# Mutating a minibinder against a Nocardioides DUF7674 protein

The target is a DUF7674 domain-containing protein from Nocardioides, possibly just one domain of it.

Target sequence: MSDEYQAFIDAVLEAAPEVGDALRAQGEDTAPDLEIPVLWLGLVGRAVATCLPRMSPDVASRVFGTVEHHLAHGSESMSTAVATGFLESVAGAVSADRLAPDLLAGVLGPESRAYIDAWDQFTLGRSSLEGS

Starting binder: MSRKERLRKLQKKAKALARALTSAKFYKDFRSGELTPEKLREFAEAMRESAEEIDRVFDELRR

Structure prediction before any mutation:
């Protein structure tokens, strides 16, 4: 459990050190919050969404490839936290007009896209990424 | 931090935790292919009800 969260954030920060700066600007530590990890992953998602418009395609691909890997291959607890924390947070950024739909759609892996589409259908009655 | 600011922060966190509990059940059904229209309505109701109850509790705390 704790090793998975640390491996996740280590990979994200290695690819995109600016996410660490964004987390600290939100008032957060880059170390995982093991008491309520889903809320912490939501904050990481918010930080990534803030950085995404200025990420190079290669950096964004590595960050979202890490997200996809842990969603598809992580423990049940880890995949749940990635989906309900991280992915719901970046979907929320699109819904709130803080992140362009085509930027997010262009970097999501297939499992990540499938979850966000289902979540949007539930919360909005439509995909926020449709036509992207 | 003032009492007013602490209540707002706690209210926001409580609603996020309540949403996370419902989201975990939603994700489980998503992964298993069991998201039916009936379950979607139940999840929407659960999220709305929990948010409203939390708001009611915090309104009382502000009085």
């Amino acid at each position: 459990m704790s090793d998975e969260y640390q491996a996740f954030i280590d990979a994200v920060l290695e690819a995109a050190p600016e996410v660490g700066d964004a987390l600290r600007a939100q008032g957060e530590d880059t170390a995982p919050d093991l008491e309520i990890p889903v809320l912490w992953l939501g904050l990481v998602g918010r930080a990534v969404a803030t950085c995404l418009p200025r990420m190079s395609p290669d950096v964004a691909s590595r960050v979202f490839g890490t997200v996809e890997h842990h969603l598809a291959h992580g423990s049940e607890s880890m995949s749940t936290a990635v989906a309900t924390g991280f992915l719901e947070s970046v979907a929320g950024a699109v819904s709130a007009d803080r992140l362009a739909p085509d930027l997010l759609a262009g970097v999501l892996g297939p499992e990540s896209r499938a979850y966000i589409d289902a979540w949007d259908q539930f919360t909005l009655g439509r995909s926020s990424l449709e036509g992207s | 931090m003032s009492r007013k600011e602490r209540l707002r922060k706690l209210q926001k966190k409580a609603k996020a935790l309540a949403r996370a509990l419902t989201s975990a059940k939603f994700y489980k059904d998503f992964r298993s292919g069991e998201l039916t229209p009936e379950k979607l309505r139940e999840f929407a109701e659960a999220m709305r009800e929990s948010a409203e109850e939390i708001d009611r509790v915090f309104d009382e705390l502000r009085r």

Every structure and binding outcome here comes from computation, not experiment.

## 1. F26M and Y27W

The starting binder is our reference. In its first helix, F26 lies against target Y115, A118, W119 and F122, while Y27 meets target L71, S79, T80, A83 and Y115. The predicted verdict on F26M with Y27W is greatly reduced binding.

No reliable bound structure emerges. Methionine gives up a flat ring and tryptophan needs more room, so either could spoil the fit. We keep the reference.

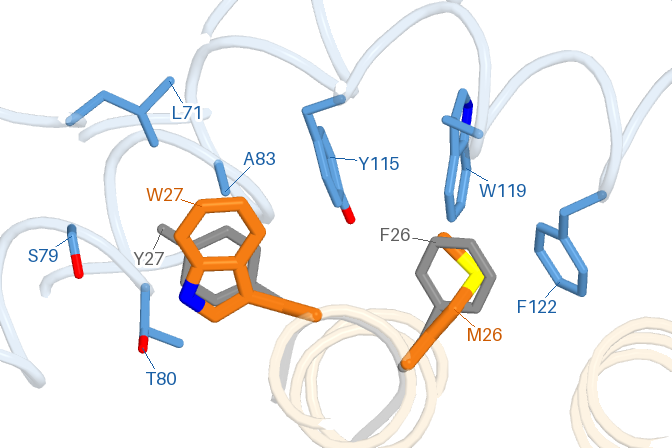
Binder mutations F26M and Y27W near target Y115, W119, F122 and neighbors, with old side chains gray, new ones orange and target residues blue. Here and below, any dashes link polar atoms that lie close in one sampled model; a bond that most other predictions lack is treated as absent in the text.

## 2. A16Y, S23I and M47N

Binder A16 grazes target L39. Binder S23 contacts target T84 and W119 and hydrogen-bonds to E88, and M47, in the binder's second helix, rests against target W119 and F122. This variant, scored against the target, shows a large predicted loss in affinity.

Its placement is uncertain. Isoleucine cannot supply serine's hydrogen bond, and asparagine is a polar partner for aromatic rings, though the added bulk at position 16 could also matter.

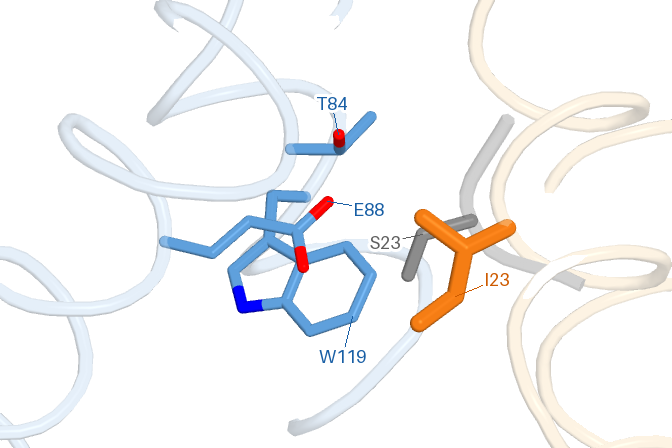
Binder S23I with target T84, E88 and W119.

## 3. S23L, F26Y and L40Q

This candidate changes binder S23, the partner of target E88, along with F26 and L40, which both touch target F122. Its predicted affinity relative to the reference falls sharply.

The model cannot settle on a complex. Plausibly, the polarity is misplaced: a hydroxyl disappears beside the target's carboxylate, while polar groups arrive at its hydrophobic patch.

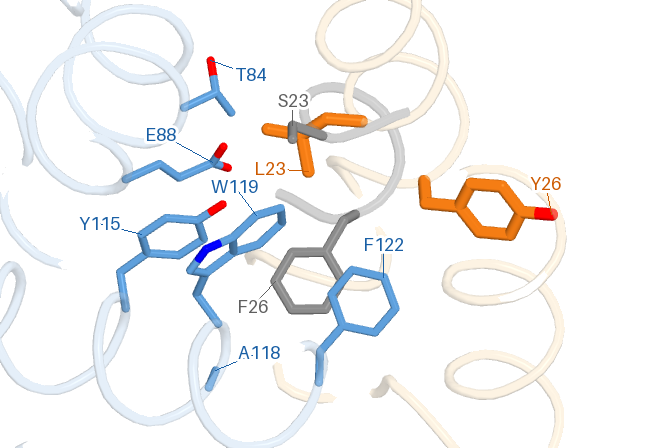
Binder S23L and F26Y, overlaid on the reference pose, with target T84, E88, Y115, A118, W119 and F122.

## 4. A16L, A20P and F30Y

Binder A16 only brushes target L39, A20 sits against target V38, and F30 covers target A114, Y115 and A118. The computed verdict on these mutations is much weaker binding.

There is no dependable pose to inspect. Proline is a natural suspect because it lacks the backbone NH that a helix needs, but its effect is not separated from the others.

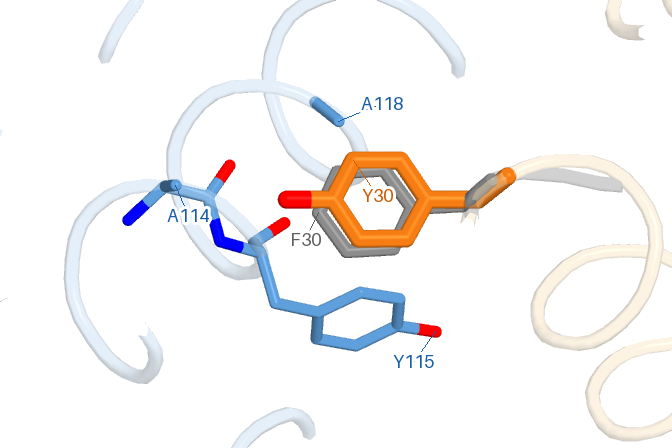
Binder F30Y with target A114, Y115 and A118.

## 5. K13I, A20M and A24S

Binder K13 leans on target L39, A20 on target V38, and A24 lightly on target T80 and T84. Scored against the target, the variant suffers a large loss in predicted affinity.

No trustworthy arrangement is found. Methionine may crowd a spot where alanine already reaches the target, and isoleucine and serine both favor helices less than the residues they replace.

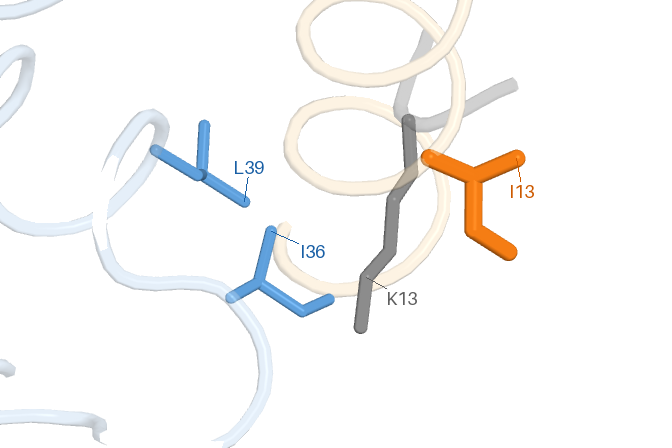
Binder K13I with target I36 and L39.

## 6. S23Y and F43I

Binder S23 hydrogen-bonds to target E88, and F43 contacts target F122. For the S23Y, F43I variant, predicted affinity falls.

Binder Y23 touches target T84, E88 and W119 but lacks the hydrogen bond, while I43 still reaches target F122. Binder Y27 gains a hydrogen bond to target S79, but K13 loses target L39 and M47 loses target W119. Tyrosine may hold its hydroxyl too far out to replace serine's, and its bulk may shift the binder. The starting design remains the reference.

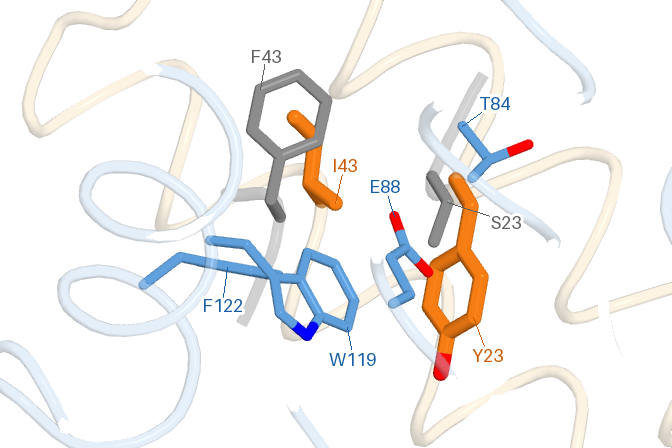
Binder S23Y and F43I with target T84, E88, W119 and F122.

## 7. S23N, F26Y and M47I

Binder S23, F26 and M47 all touch target W119, and S23 also bonds to target E88. The verdict on replacing them together is a steep drop in modelled binding.

The binding mode is unresolved. Asparagine can donate a hydrogen bond, but with a different reach from serine. The added hydroxyl at 26 or the branching at 47 could equally disturb the fit.

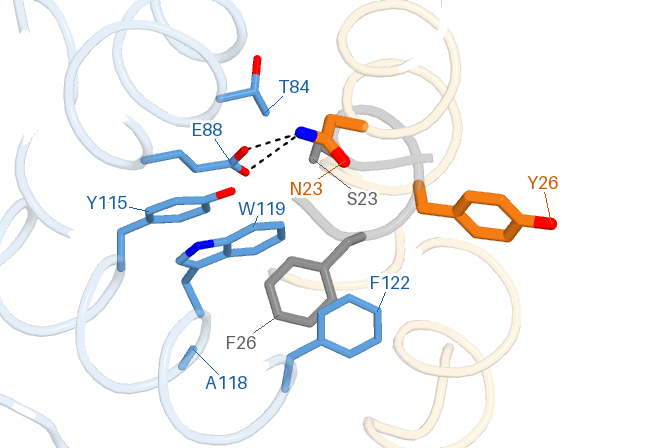
Binder S23N and F26Y with target T84, E88, Y115, A118, W119 and F122.

## 8. F30P and M47Y

Binder F30 lies over target A114, Y115 and A118, and M47 meets target W119 and F122. Scoring this pair against the target predicts a major loss in affinity.

No convincing complex forms in the model. Proline removes a ring and probably distorts the first helix, so we learn little about whether position 47 accepts an aromatic residue.

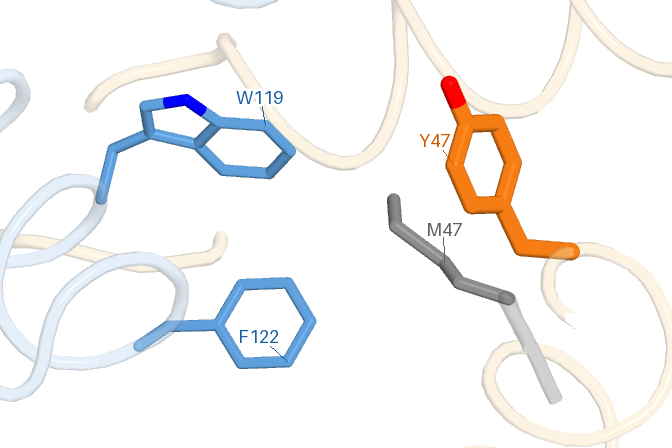
Binder M47Y, superimposed on the reference pose, with target W119 and F122.

## 9. A24F, R31M and L40R

Binder A24 skims target T80 and T84, R31 hydrogen-bonds to target S79, and L40 touches target F122. For this variant, expected affinity falls far below the reference.

The pose is too uncertain to read. Phenylalanine may not fit at 24, methionine cannot reproduce arginine's hydrogen bond, and position 40 brings charge to a hydrophobic contact.

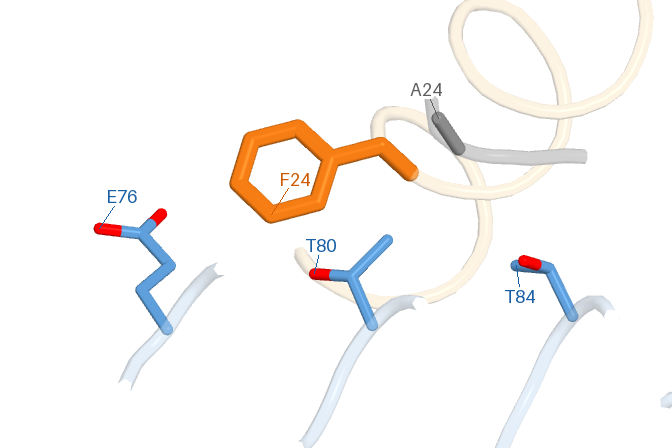
Binder A24F with target E76, T80 and T84.

## 10. K13L and F26Y

Binder K13 contacts target L39, and F26 nestles among target Y115, A118, W119 and F122. The predicted verdict on K13L with F26Y is severely reduced binding.

The binder has no well-defined placement. Tyrosine adds just one oxygen, but burying a hydroxyl without a partner is costly. That could explain the result, although losing the lysine may contribute.

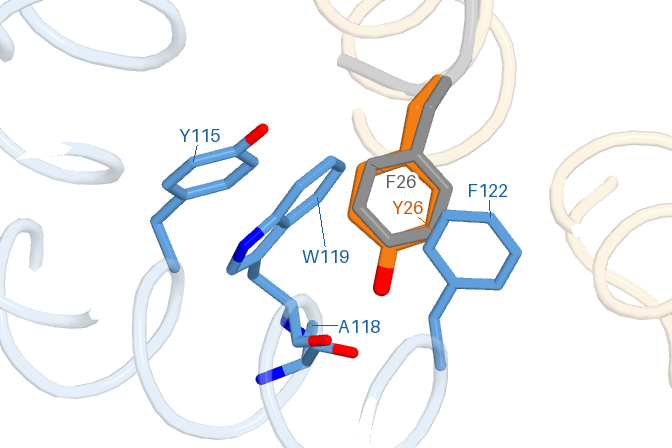
Binder F26Y, laid over the reference pose, with target Y115, A118, W119 and F122.

## 11. F26V, F30V and A44S

Binder F26 and F30 together cover target A114, Y115, A118, W119 and F122, while A44 hardly reaches F122. The variant, scored against the target, shows a large computed loss in affinity.

No reliable pose remains. Valine is hydrophobic but short, and shrinking both rings at once probably leaves too much of this surface uncovered.

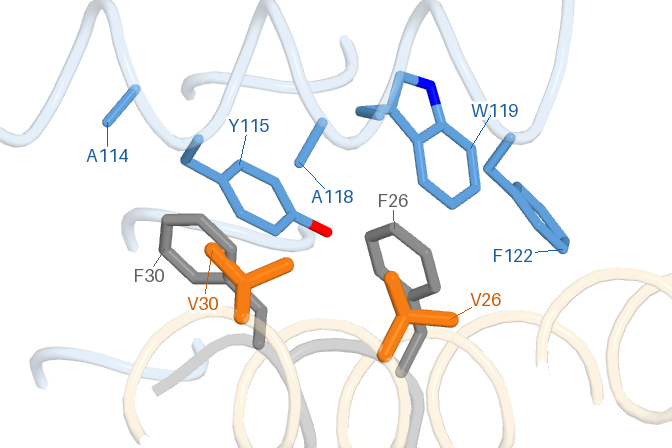
Binder F26V and F30V with target A114, Y115, A118, W119 and F122.

## 12. L40V and A44D

Binder L40 rests against target F122, which A44 only grazes. For the L40V, A44D variant, predicted affinity stays about level.

Binder V40 keeps the contact, and D44 remains marginal. These positions seem to lie at the rim, where a smaller hydrophobic residue suffices and a charge can stay in water. Neither mutation is carried forward.

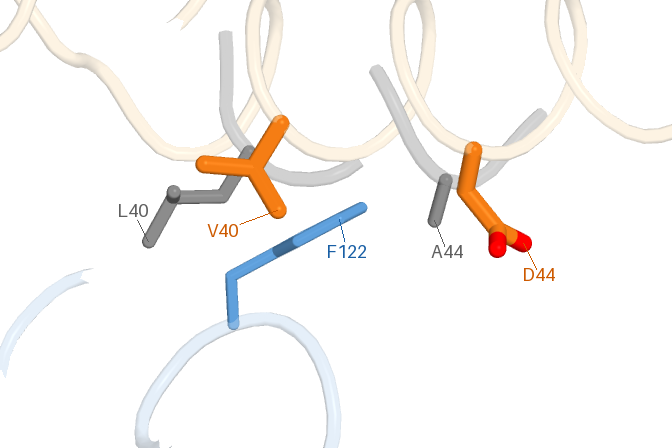
Binder L40V and A44D with target F122.

## 13. A24T and F26Y

Binder A24 lightly touches target T80 and T84, and F26 sits in the target's aromatic patch of Y115, W119 and F122. The computed verdict on this pair is greatly reduced binding.

Again the complex is unresolved. F26Y has now accompanied a large predicted loss with several different partners, which casts suspicion on its hydroxyl, though it is never tested alone.

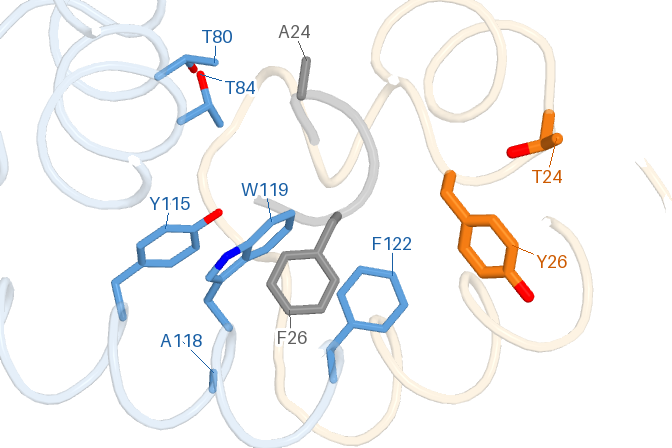
Binder F26Y and A24T, overlaid on the reference pose, with target T80, T84, Y115, A118, W119 and F122.

## 14. F26T, F43I and A44I

Binder F26, F43 and, faintly, A44 converge on target F122. Scored against the target, this variant shows a heavy loss in predicted affinity.

The model offers no credible docking. Two rings disappear around target F122, and all the replacements branch close to the backbone, which may weaken both the interface and the helices.

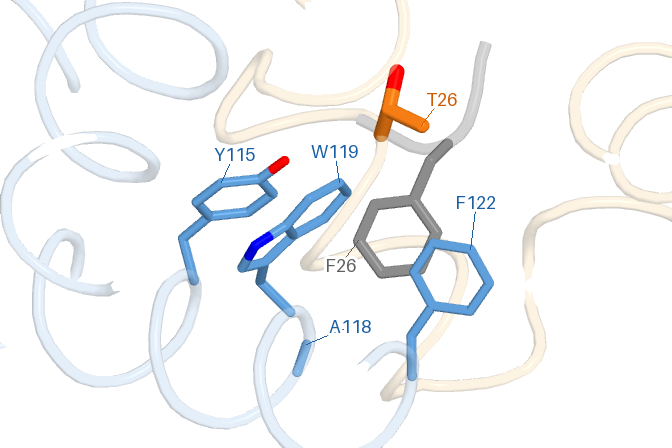
Binder F26T, superimposed on the reference pose, with target Y115, A118, W119 and F122.

## 15. A20V and F26I

Binder A20 touches target V38, and F26 spans target Y115, A118, W119 and F122. For the A20V, F26I variant, modelled affinity falls.

Binder V20 reaches target L39 as well as V38, and A44 settles against target F122. However, I26 keeps only target W119 and F122, while binder K13 and M47 lose target L39 and W119, respectively. Isoleucine apparently cannot span the patch as phenylalanine does. The reference stands.

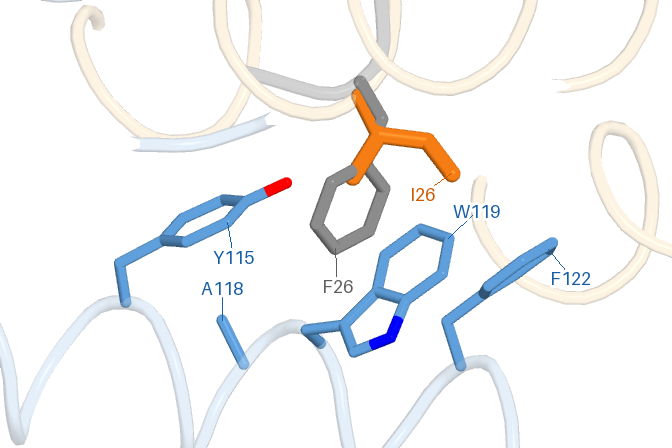
Binder F26I with target Y115, A118, W119 and F122.

## 16. F30V and A44Q

Binder F30 covers target A114, Y115 and A118, and A44 is at the fringe of target F122. The predicted verdict on F30V with A44Q is essentially unchanged binding.

Binder V30 retains only target A118, while Q44 lies against target F122 and hydrogen-bonds to its backbone. Binder L17 loses target I36, and S23 loses target W119. The glutamine may offset these losses, or the ring at 30 may be dispensable. We keep the starting design.

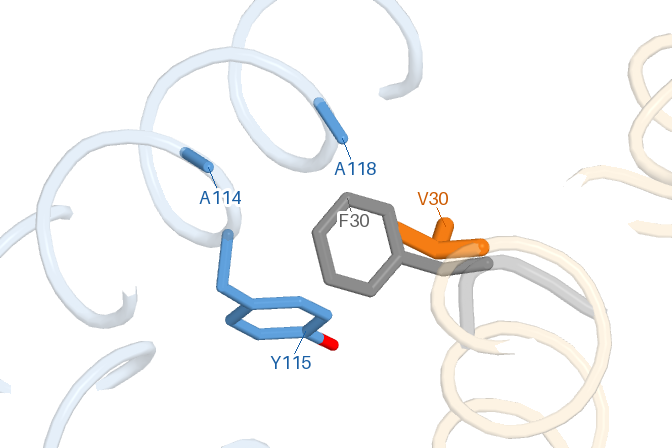
Binder F30V with target A114, Y115 and A118.

## 17. M47F and R48E

Binder M47 contacts target W119 and F122, whereas R48 makes no lasting target contact. The variant, scored against the target, shows a large gain in predicted affinity.

Binder F47 touches the same residues as methionine, and E48 stays out of contact. Binder L17, S23 and F26 lose target L39, W119 and A118, respectively, so added contacts do not explain the gain. A rigid ring may fit the target's aromatics better, but the charge reversal could also help. Both mutations enter the new reference.

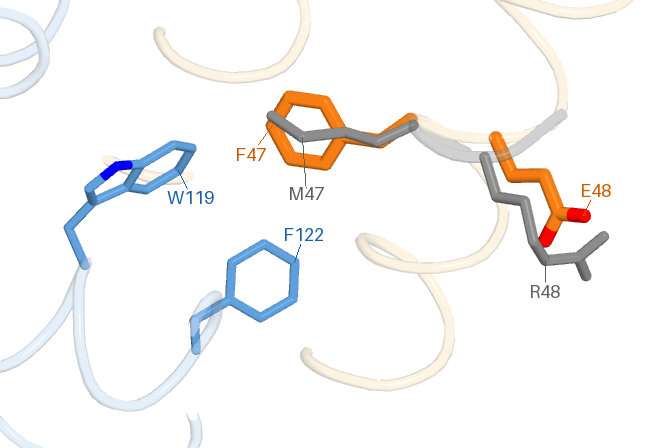
Binder M47F and R48E with target W119 and F122.

## 18. R19H, R31K and R41Q

In the new reference, binder R31 hydrogen-bonds to target S79, while R19 and R41 have no persistent target partners. For this variant, predicted affinity relative to the reference rises.

Binder H19 hydrogen-bonds to target E88 and lies against W119. Binder K31 only brushes target S79, and Q41 makes no steady contact. Histidine's polar ring suits a carboxylate beside an indole, making it the likeliest contributor, though it is not isolated. All three mutations are kept.

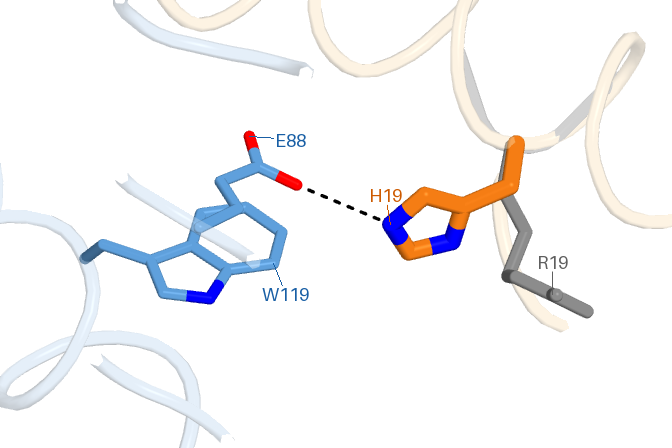
Binder R19H with target E88 and W119.

## The best design

Candidate 18 is the best overall, carrying R19H, R31K, R41Q, M47F and R48E. Its interface is confidently modelled, and it is predicted to bind far better than the start.

Final binder: MSRKERLRKLQKKAKALAHALTSAKFYKDFKSGELTPEKLQEFAEAFEESAEEIDRVFDELRR

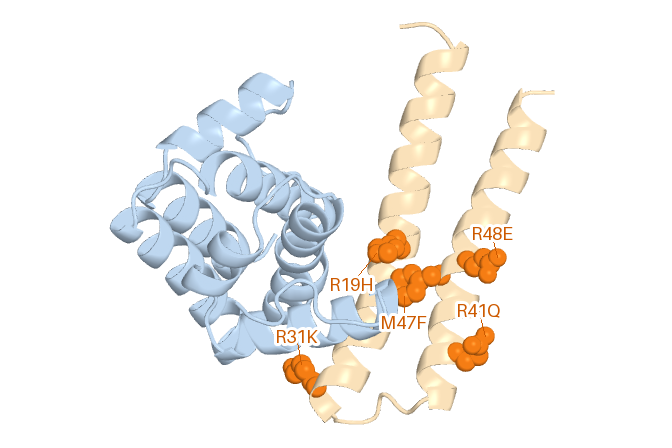
The final complex, with the target pale blue, the binder pale orange and side chains that differ from the start as orange spheres.

## What this target wants

The predictions favor hydrophobic rings against the target's helical patch of Y115, W119 and F122. Binder F26 appears central, since every candidate replacing it fares worse, and F47 and F43 join it around target F122. Binder F30 covers target A114, Y115 and A118, while Y27 links target Y115 to L71, S79, T80 and A83.

At target E88, the predictions favor compact hydrogen-bonding partners, binder S23 and H19. Binder K13, L17 and A20 meet target L39, I36 and V38, respectively, and K13 also forms a salt bridge with target D33 in the final model. Binder positions 40 and 44 look more forgiving, and the hydrogen bond from position 31 seems expendable.

The predictions argue against tyrosine or nonaromatic residues at binder position 26, replacing S23, enlarging A20 or A24, and putting proline in the first helix. Every candidate combines mutations, so these preferences are inferences from groups of changes.